Mutations in a minibinder against a Cronobacter NadR/Ttd14 AAA domain-containing protein

Target sequence: MTSTARKIVITGGPGGGKSTLLHILARAGWNTSPETGRAIIQEQMRTGGVALPWEDKAAFAALMFSREKHAWHAADAIDNVVFFDRGIPDIVGYLTLCELSVPEALHQAAMRLRYASTVFIAPPWEAIFTQDAERRQTFDEAVRTFEVMKRVYTRYGYQLAELPFTTPQARADWILAQTALIRPRQ

Starting binder, 64 residues: MSEKEREFLRELERLFIKWVRSFGPTEEQLKIALRWLNGELEQARKFYKAGLTASQAFYALFPL

Predicted structure:
């Protein structure tokens, strides 16, 4: 299995269960690489930094890019699969959603620092969001994020596989079957 | 400004405060974040005039 084939991205909008799925994979002994945005916000607030999404979206995206590049290269040293909670193309998607330009360096990295050709995407779950009007609007925005991420990953030459609407454990089993992965230890 | 627009801005602020608080800020950090949100008020009013709800405007400013 090539180093590129060992880097498996899981993407999607909010409310699709991606974090729970990544947690289950990690508890089962798979390597995971966390999304960078939340940790950057916490670190910038702790240190008095300005790279916050409400202060400087471009600086925030630049830190996400720097950290995600590092995570991509660190995964090369791991002689096993790494499940990425988002990838470099998600940062392109973030800037697209913000209606900000995509820096050339980010575009070049998205083309060159490759992940496995199949990217898994967590679709929004309508049943979770349809309990009232406010949740319906949140679902509609989750759909928009999902559609932007699908378009961005497709533009960079990936094939997207939508996660089934099932339990988080069954989702994990399904991903492992789709990638023909052997459990880390039997 | 109309009562509907005031309600929109109050709801936008509520969503923002809830989100920022999820990162565990100090009270001073929350006040700083709110000053930055206040700098977005002209854009927020454009979203209101375009027919967006406060939730849609919040997402447009701070997507994930």
């Amino acid at each position: 299995m090539t180093s590129t084939a060992r880097k498996i991205v899981i993407t999607g909008g909010p409310g699709g269960g991606k974090s729970t799925l990544l947690h289950i994979l990690a508890r089962a002994g798979w390597n995971t690489s966390p999304e960078t945005g939340r940790a950057i916000i916490q670190e910038q607030m702790r240190t008095g930094g300005v790279a916050l999404p409400w202060e400087d979206k471009a600086a925030f995206a630049a830190l996400m890019f720097s950290r995600e590049k590092h995570a991509w290269h660190a995964a090369d040293a791991i002689d096993n699969v790494v499940f990425f909670d988002r990838g470099i193309p998600d940062i392109v998607g973030y800037l697209t959603l913000c209606e900000l330009s995509v820096p050339e360096a980010l575009h070049q990295a998205a083309m060159r620092l490759r992940y496995a050709s199949t990217v898994f995407i967590a679709p929004p779950w309508e049943a979770i969001f349809t309990q009232d009007a406010e949740r319906r609007q949140t679902f509609d925005e989750a759909v928009r994020t999902f559609e932007v991420m699908k378009r961005v990953y497709t533009r960079y030459g990936y094939q997207l596989a939508e996660l089934p609407f099932t339990t988080p454990q069954a989702r994990a089993d399904w991903i492992l079957a789709q990638t023909a992965l052997i459990r880390p230890r039997q | 400004m109309s009562e509907k627009e005031r309600e929109f801005l109050r709801e936008l602020e509520r969503l923002f405060i809830k989100w920022v608080r999820s990162f565990g800020p100090t009270e001073e950090q929350l006040k700083i974040a709110l000053r930055w949100l206040n700098g977005e008020l002209e854009q927020a009013r454009k979203f209101y005039k375009a027919g967006l709800t406060a939730s849609q405007a919040f997402y447009a400013l701070f997507p994930l």

The site spans a target loop carrying P53, W54 and E55 and several nearby helices. Binder helices 1 and 2 surround target W54 and reach target R38, I41 and M45. Binder helix 3 faces target E141 and T145, while the binder's tail meets target K57, Y94, L97 and C98. All structures and outcomes here are computed, and none rests on a binding measurement. Each candidate carries mutations in the binder and is compared with the baseline, the best design up to that point.

Candidate 1. Y59T outperforms the starting design in silico and becomes the baseline. The helix 3 tyrosine hydrogen-bonds to target E141 and T145. Threonine keeps only a contact with E141, which binder Q56 now also touches. The lost bonds appear dispensable, perhaps because a shorter side chain lets the helix sit more comfortably.

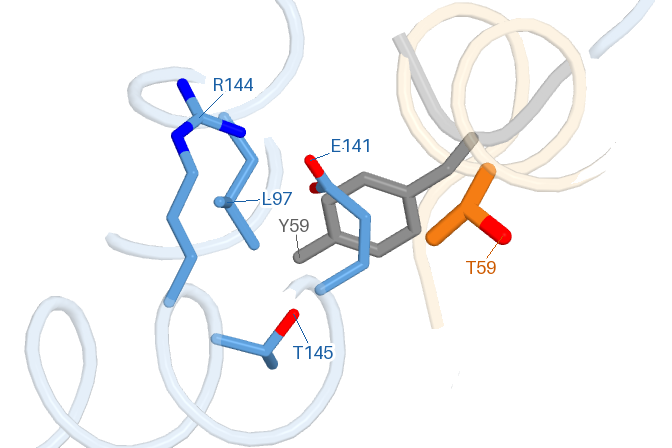
Y59T beside target L97, E141, R144 and T145, with the old side chain gray, the new one orange and target residues blue. In every panel, a dashed line is a polar contact in that particular model; the text goes by what most predictions agree on, which may be fewer bonds.

Candidate 2. P63W is far inferior by the score. The tail proline rests against target Y94, L97 and C98, whereas the tryptophan variant cannot be placed reliably. A bulky indole probably cannot replace the compact ring, which also restrains the backbone.

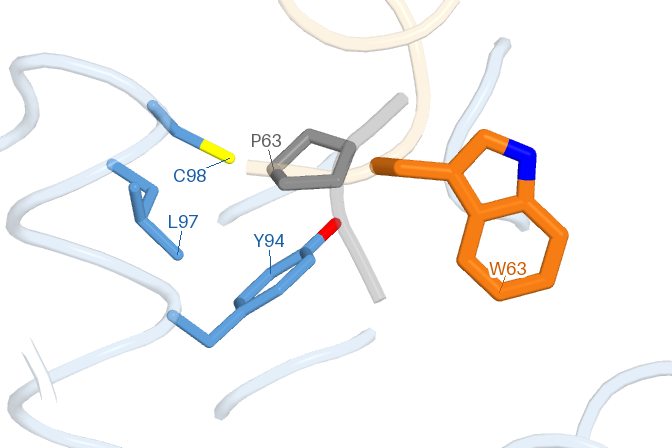
P63W, laid onto the earlier design's pose, with target Y94, L97 and C98.

Candidate 3. With F23M, predicted binding is sharply reduced. In helix 1, F23 lies against target R38, I41 and M45; with methionine, the position of the binder becomes uncertain. Both residues are hydrophobic, so this patch seems to need the broad, rigid face of a ring.

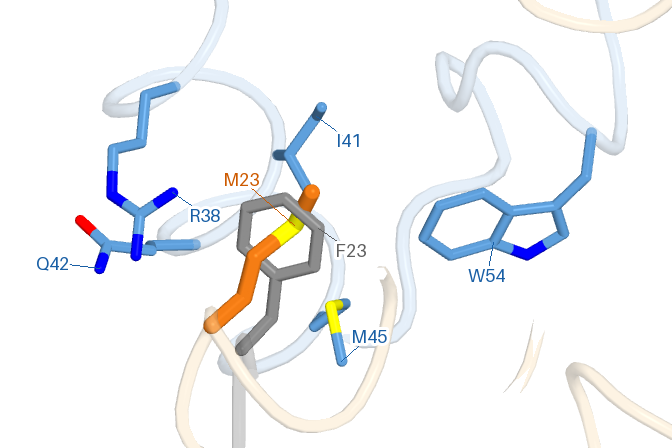
F23M with target R38, I41, Q42, M45 and W54.

Candidate 4. Q29R leaves predicted binding essentially unchanged, and the baseline stands. The helix 2 glutamine touches target M45 and hydrogen-bonds to its backbone. Arginine instead reaches target G48 and the backbone of G49, while binder V20 and F23 gain contacts with target M45 and Q42, respectively. The exchange appears even.

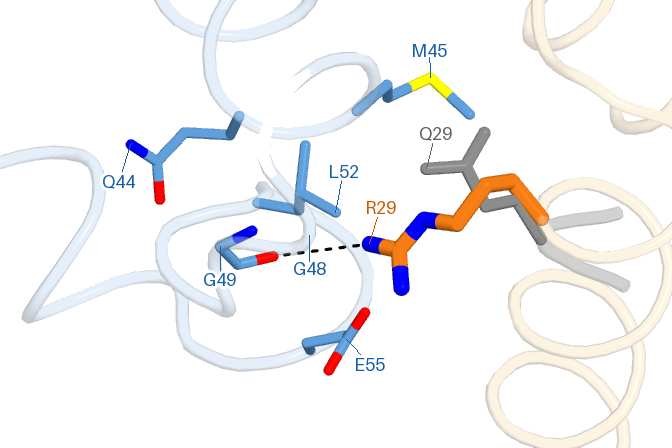
Q29R with target Q44, M45, G48, G49, L52 and E55.

Candidate 5. V20Q underperforms badly in silico. The helix 1 valine sits against target W54, and the glutamine variant yields no dependable model of the complex. A longer, polar side chain is presumably a poor partner for the indole here.

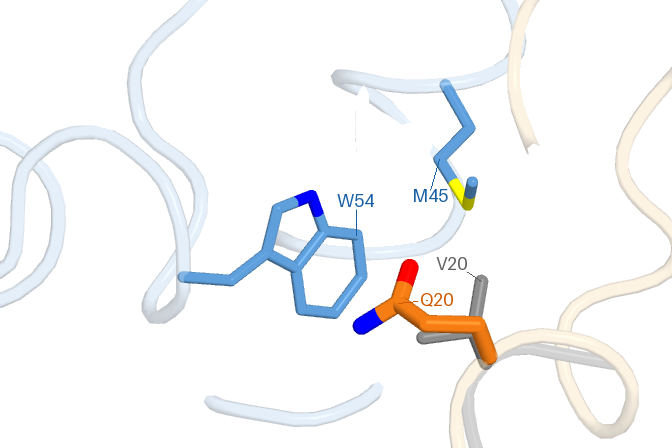
V20Q, laid onto the earlier design's pose, with target M45 and W54.

Candidate 6. A33G greatly reduces predicted binding. The methyl group of A33, in helix 2, meets target W54, which glycine only grazes. Binder I32 and W36 pick up other contacts, but W36 loses a hydrogen bond to target E55. Glycine probably leaves a gap and may also loosen the helix.

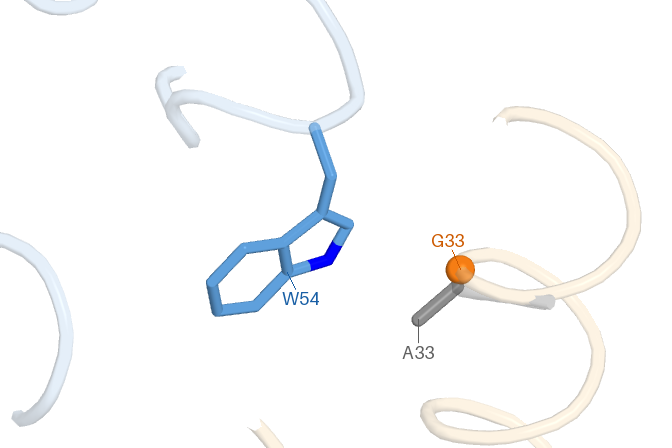
A33G beside target W54.

Candidate 7. W36A is superior by the score and is carried forward. The helix 2 tryptophan contacts target W54 and E55, hydrogen-bonding to the latter; alanine touches only W54. Binder W19 and F58 now reach target R136, and binder T59 reaches target Q137, while binder T53 and Q56 lose contacts. Removing the indole may let the binder resettle, though the contacts give no clear cause.

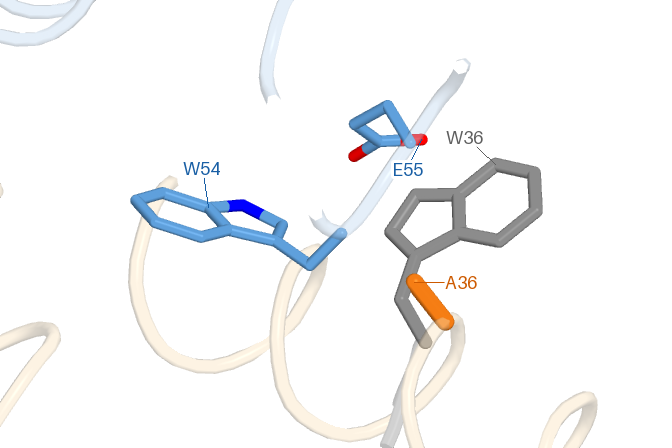
W36A with target W54 and E55.

Candidate 8. For L61W, predicted binding falls steeply. The backbone hydrogen bond from this helix 3 position to target K57 survives. However, binder E40 loses its salt bridge to K57, and binder W19 and F58 part from target R136. The larger ring may disturb the surrounding fit.

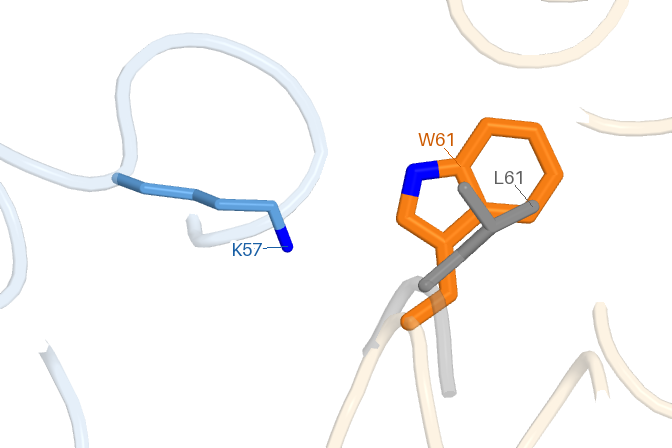
L61W beside target K57.

Candidate 9. A36M/E40R/S55Q is level with the baseline by the score and is not retained. M36 adds a contact with target E55. In helix 2, R40 trades the salt bridge with target K57 for a hydrogen bond to the target W54 backbone, bringing its positive charge near the lysine. In helix 3, Q55 bonds to the target R136 backbone and touches target T138, both only brushed by serine. Gains and losses may cancel.

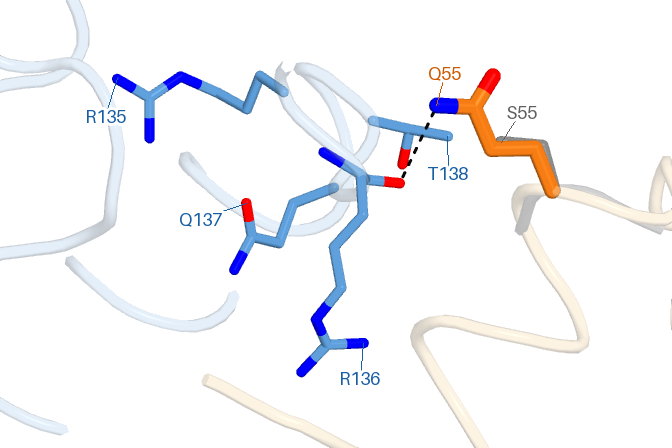
S55Q with target R135, R136, Q137 and T138.

Candidate 10. A36G/E40Y/T59N falls far below the baseline in silico. G36 nearly loses target W54. Y40 replaces the salt bridge with contacts to target P53 and K57 and a bond to the P53 backbone. N59 hydrogen-bonds to target E141 but leaves target Q137. The binder moves, and its W19 separates from target P53 and R136. Glycine beside W54 is a plausible culprit, but no mutation is isolated.

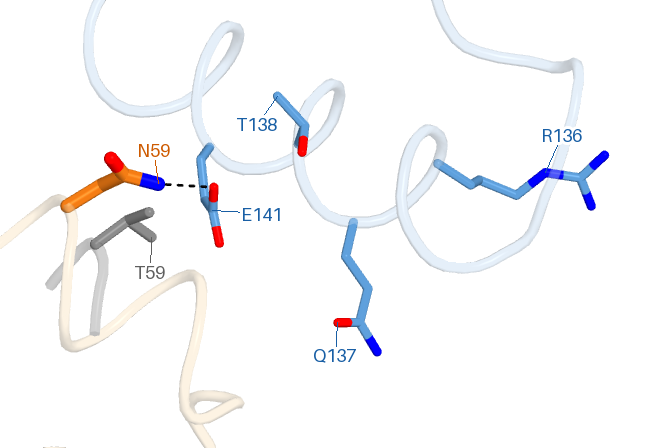
T59N with target R136, Q137, T138 and E141.

Candidate 11. E40Y/S55A/A60R improves predicted binding, and all three mutations enter the baseline. Y40 gives up the salt bridge to lie against target W54 and K57. A55, like the serine, makes only glancing contact. In helix 3, A60 hardly reaches target E141, whereas R60 forms a salt bridge with it and also touches target R144, despite their shared charge. Binder Q56 regains E141, and the contacts gained in candidate 7 disappear. Added coverage may explain the result, but credit belongs to the set.

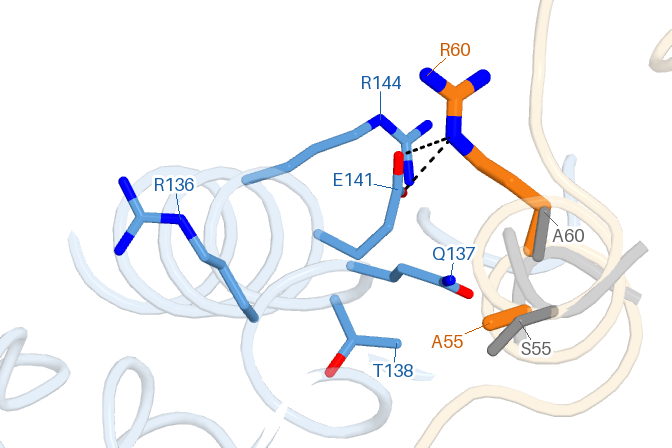
A60R and S55A with target R136, Q137, T138, E141 and R144.

Candidate 12. A36L makes no appreciable difference to predicted binding, so alanine stays. Leucine contacts target E55 in place of W54, suggesting that a longer side chain finds room without adding anything useful.

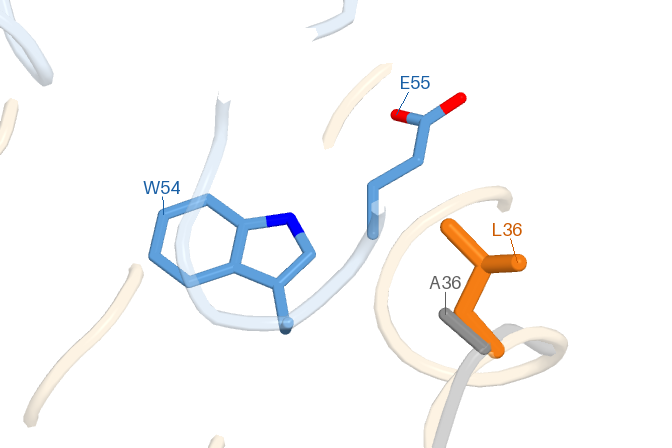
A36L with target W54 and E55.

Candidate 13. A36F also performs on a par with the baseline in silico and is set aside. Phenylalanine touches both target W54 and E55, while binder F23 loses target M45. Since this ring is tolerated, the benefit of W36A is unlikely to reflect a simple need for a small residue.

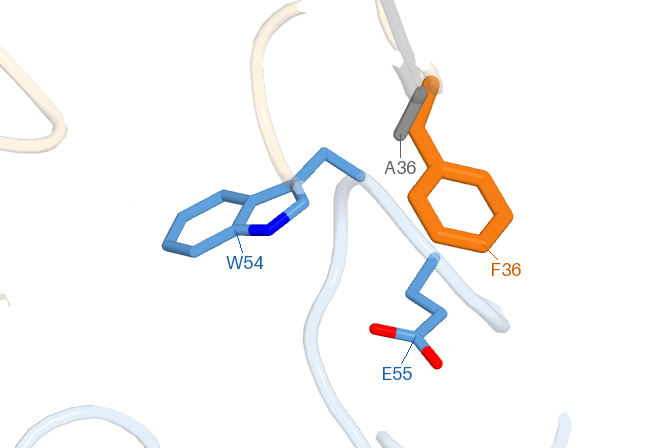
A36F with target W54 and E55.

Candidate 14. With R60Y, predicted binding is about the same, and arginine is kept. Tyrosine stays against target R144, shedding both the salt bridge to target E141 and the repulsion from R144. Elsewhere, binder Y40 gains a bond to the target W54 backbone, and binder F23, Q56 and P63 each lose a contact. The salt bridge therefore seems replaceable.

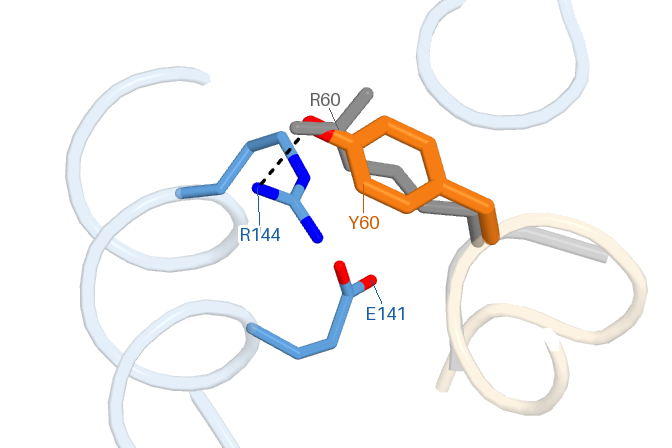
R60Y with target E141 and R144.

Candidate 15. P63L is markedly inferior by the score. Leucine holds no consistent contact with the target, whereas proline meets target Y94, L97 and C98. Hydrophobicity alone appears insufficient, and proline may set the shape of the tail.

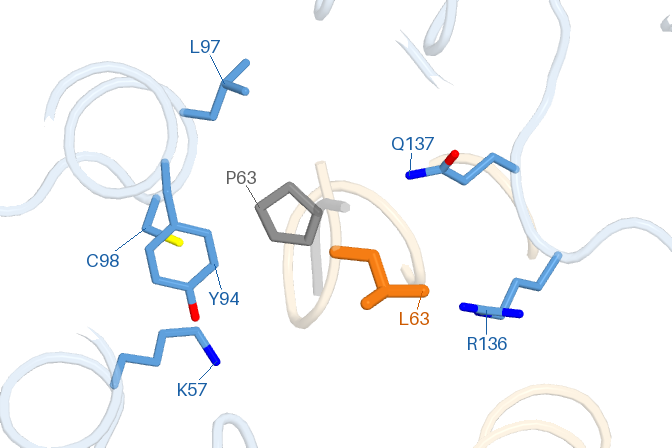
P63L with target K57, Y94, L97, C98, R136 and Q137.

Candidate 16. F62G causes a large drop in predicted binding. The tail phenylalanine covers target P53 and W54, and without it no reliable binding arrangement emerges. Glycine removes the ring and frees the backbone, and either effect could unseat the tail.

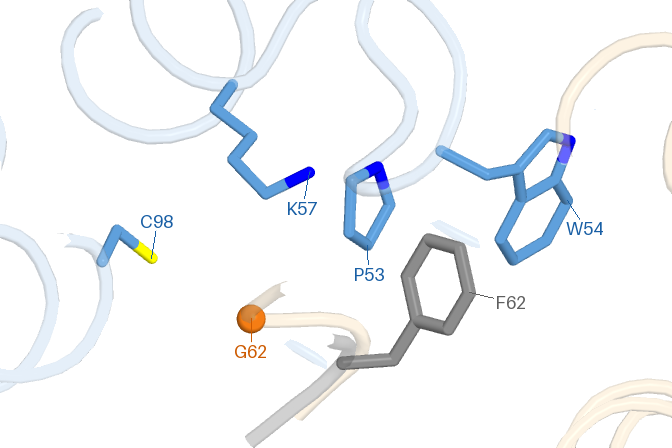
F62G with target P53, W54, K57 and C98.

Candidate 17. V20W/P63M/L64Y underperforms by a wide margin in silico. In the baseline, V20 touches target W54, P63 meets target Y94, L97 and C98, and the terminal L64 meets target R86, Y94 and M149. The variant cannot be positioned with confidence. Each replacement is larger, so crowding is plausible, but their effects cannot be separated.

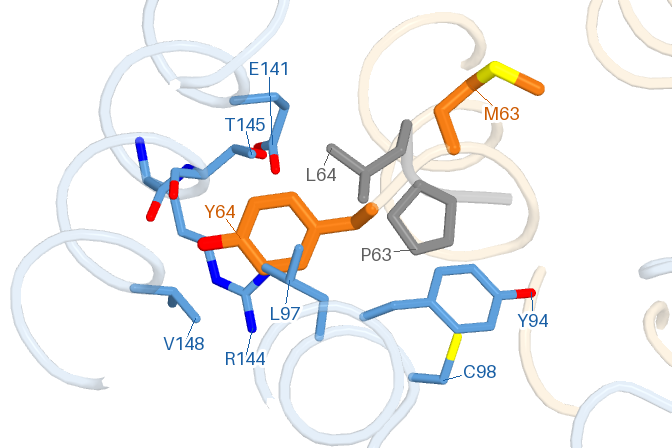
L64Y and P63M, laid onto the earlier design's pose, with target Y94, L97, C98, E141, R144, T145 and V148.

Candidate 18. I32A/Y40F/P63E strongly reduces predicted binding. In helix 2, A32 only skims target E55, as isoleucine does, and F40 preserves the contacts with target W54 and K57. E63 abandons the proline's patch and just brushes target R135, while binder F23 loses target W54 and binder F62 loses target P53. Given the other results at position 63, P63E is the likeliest cause, although it is not tested alone.

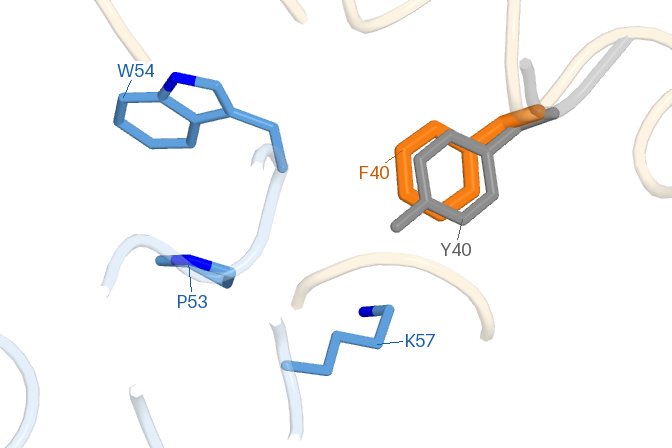
Y40F with target P53, W54 and K57.

The best design overall is candidate 11, which carries W36A/E40Y/S55A/Y59T/A60R. It is far superior to the start by the score, and its interface is predicted with confidence.

Final sequence: MSEKEREFLRELERLFIKWVRSFGPTEEQLKIALRALNGYLEQARKFYKAGLTAAQAFTRLFPL

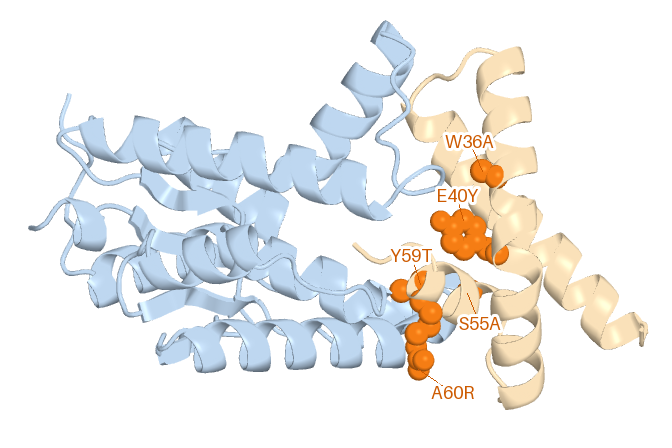
The final complex, with the target pale blue, the binder pale orange and side chains that differ from the start as orange spheres.

The predictions favor a binder that encloses target W54 with nonpolar side chains. Binder F16, W19, V20, F23, A33, A36, Y40 and F62 form this enclosure. Mutations point to a compact hydrophobic residue at binder position 20, alanine over glycine at 33, and aromatic rings at 23 and 62. In the tail, proline at 63 is favored against target Y94, L97 and C98, with leucine preferred to tryptophan at 61.

The margins allow more freedom. Binder position 29 accepts glutamine or arginine, and 36 accepts alanine, leucine or phenylalanine. Facing target E141 and R144, threonine is favored over tyrosine at binder position 59, and either arginine or tyrosine serves at 60. Tyrosine at 40 is supported only as part of a combination. The predictions argue against glycine or a buried polar group beside target W54, against replacing binder P63, and against assuming that more hydrogen bonds or salt bridges make a better design.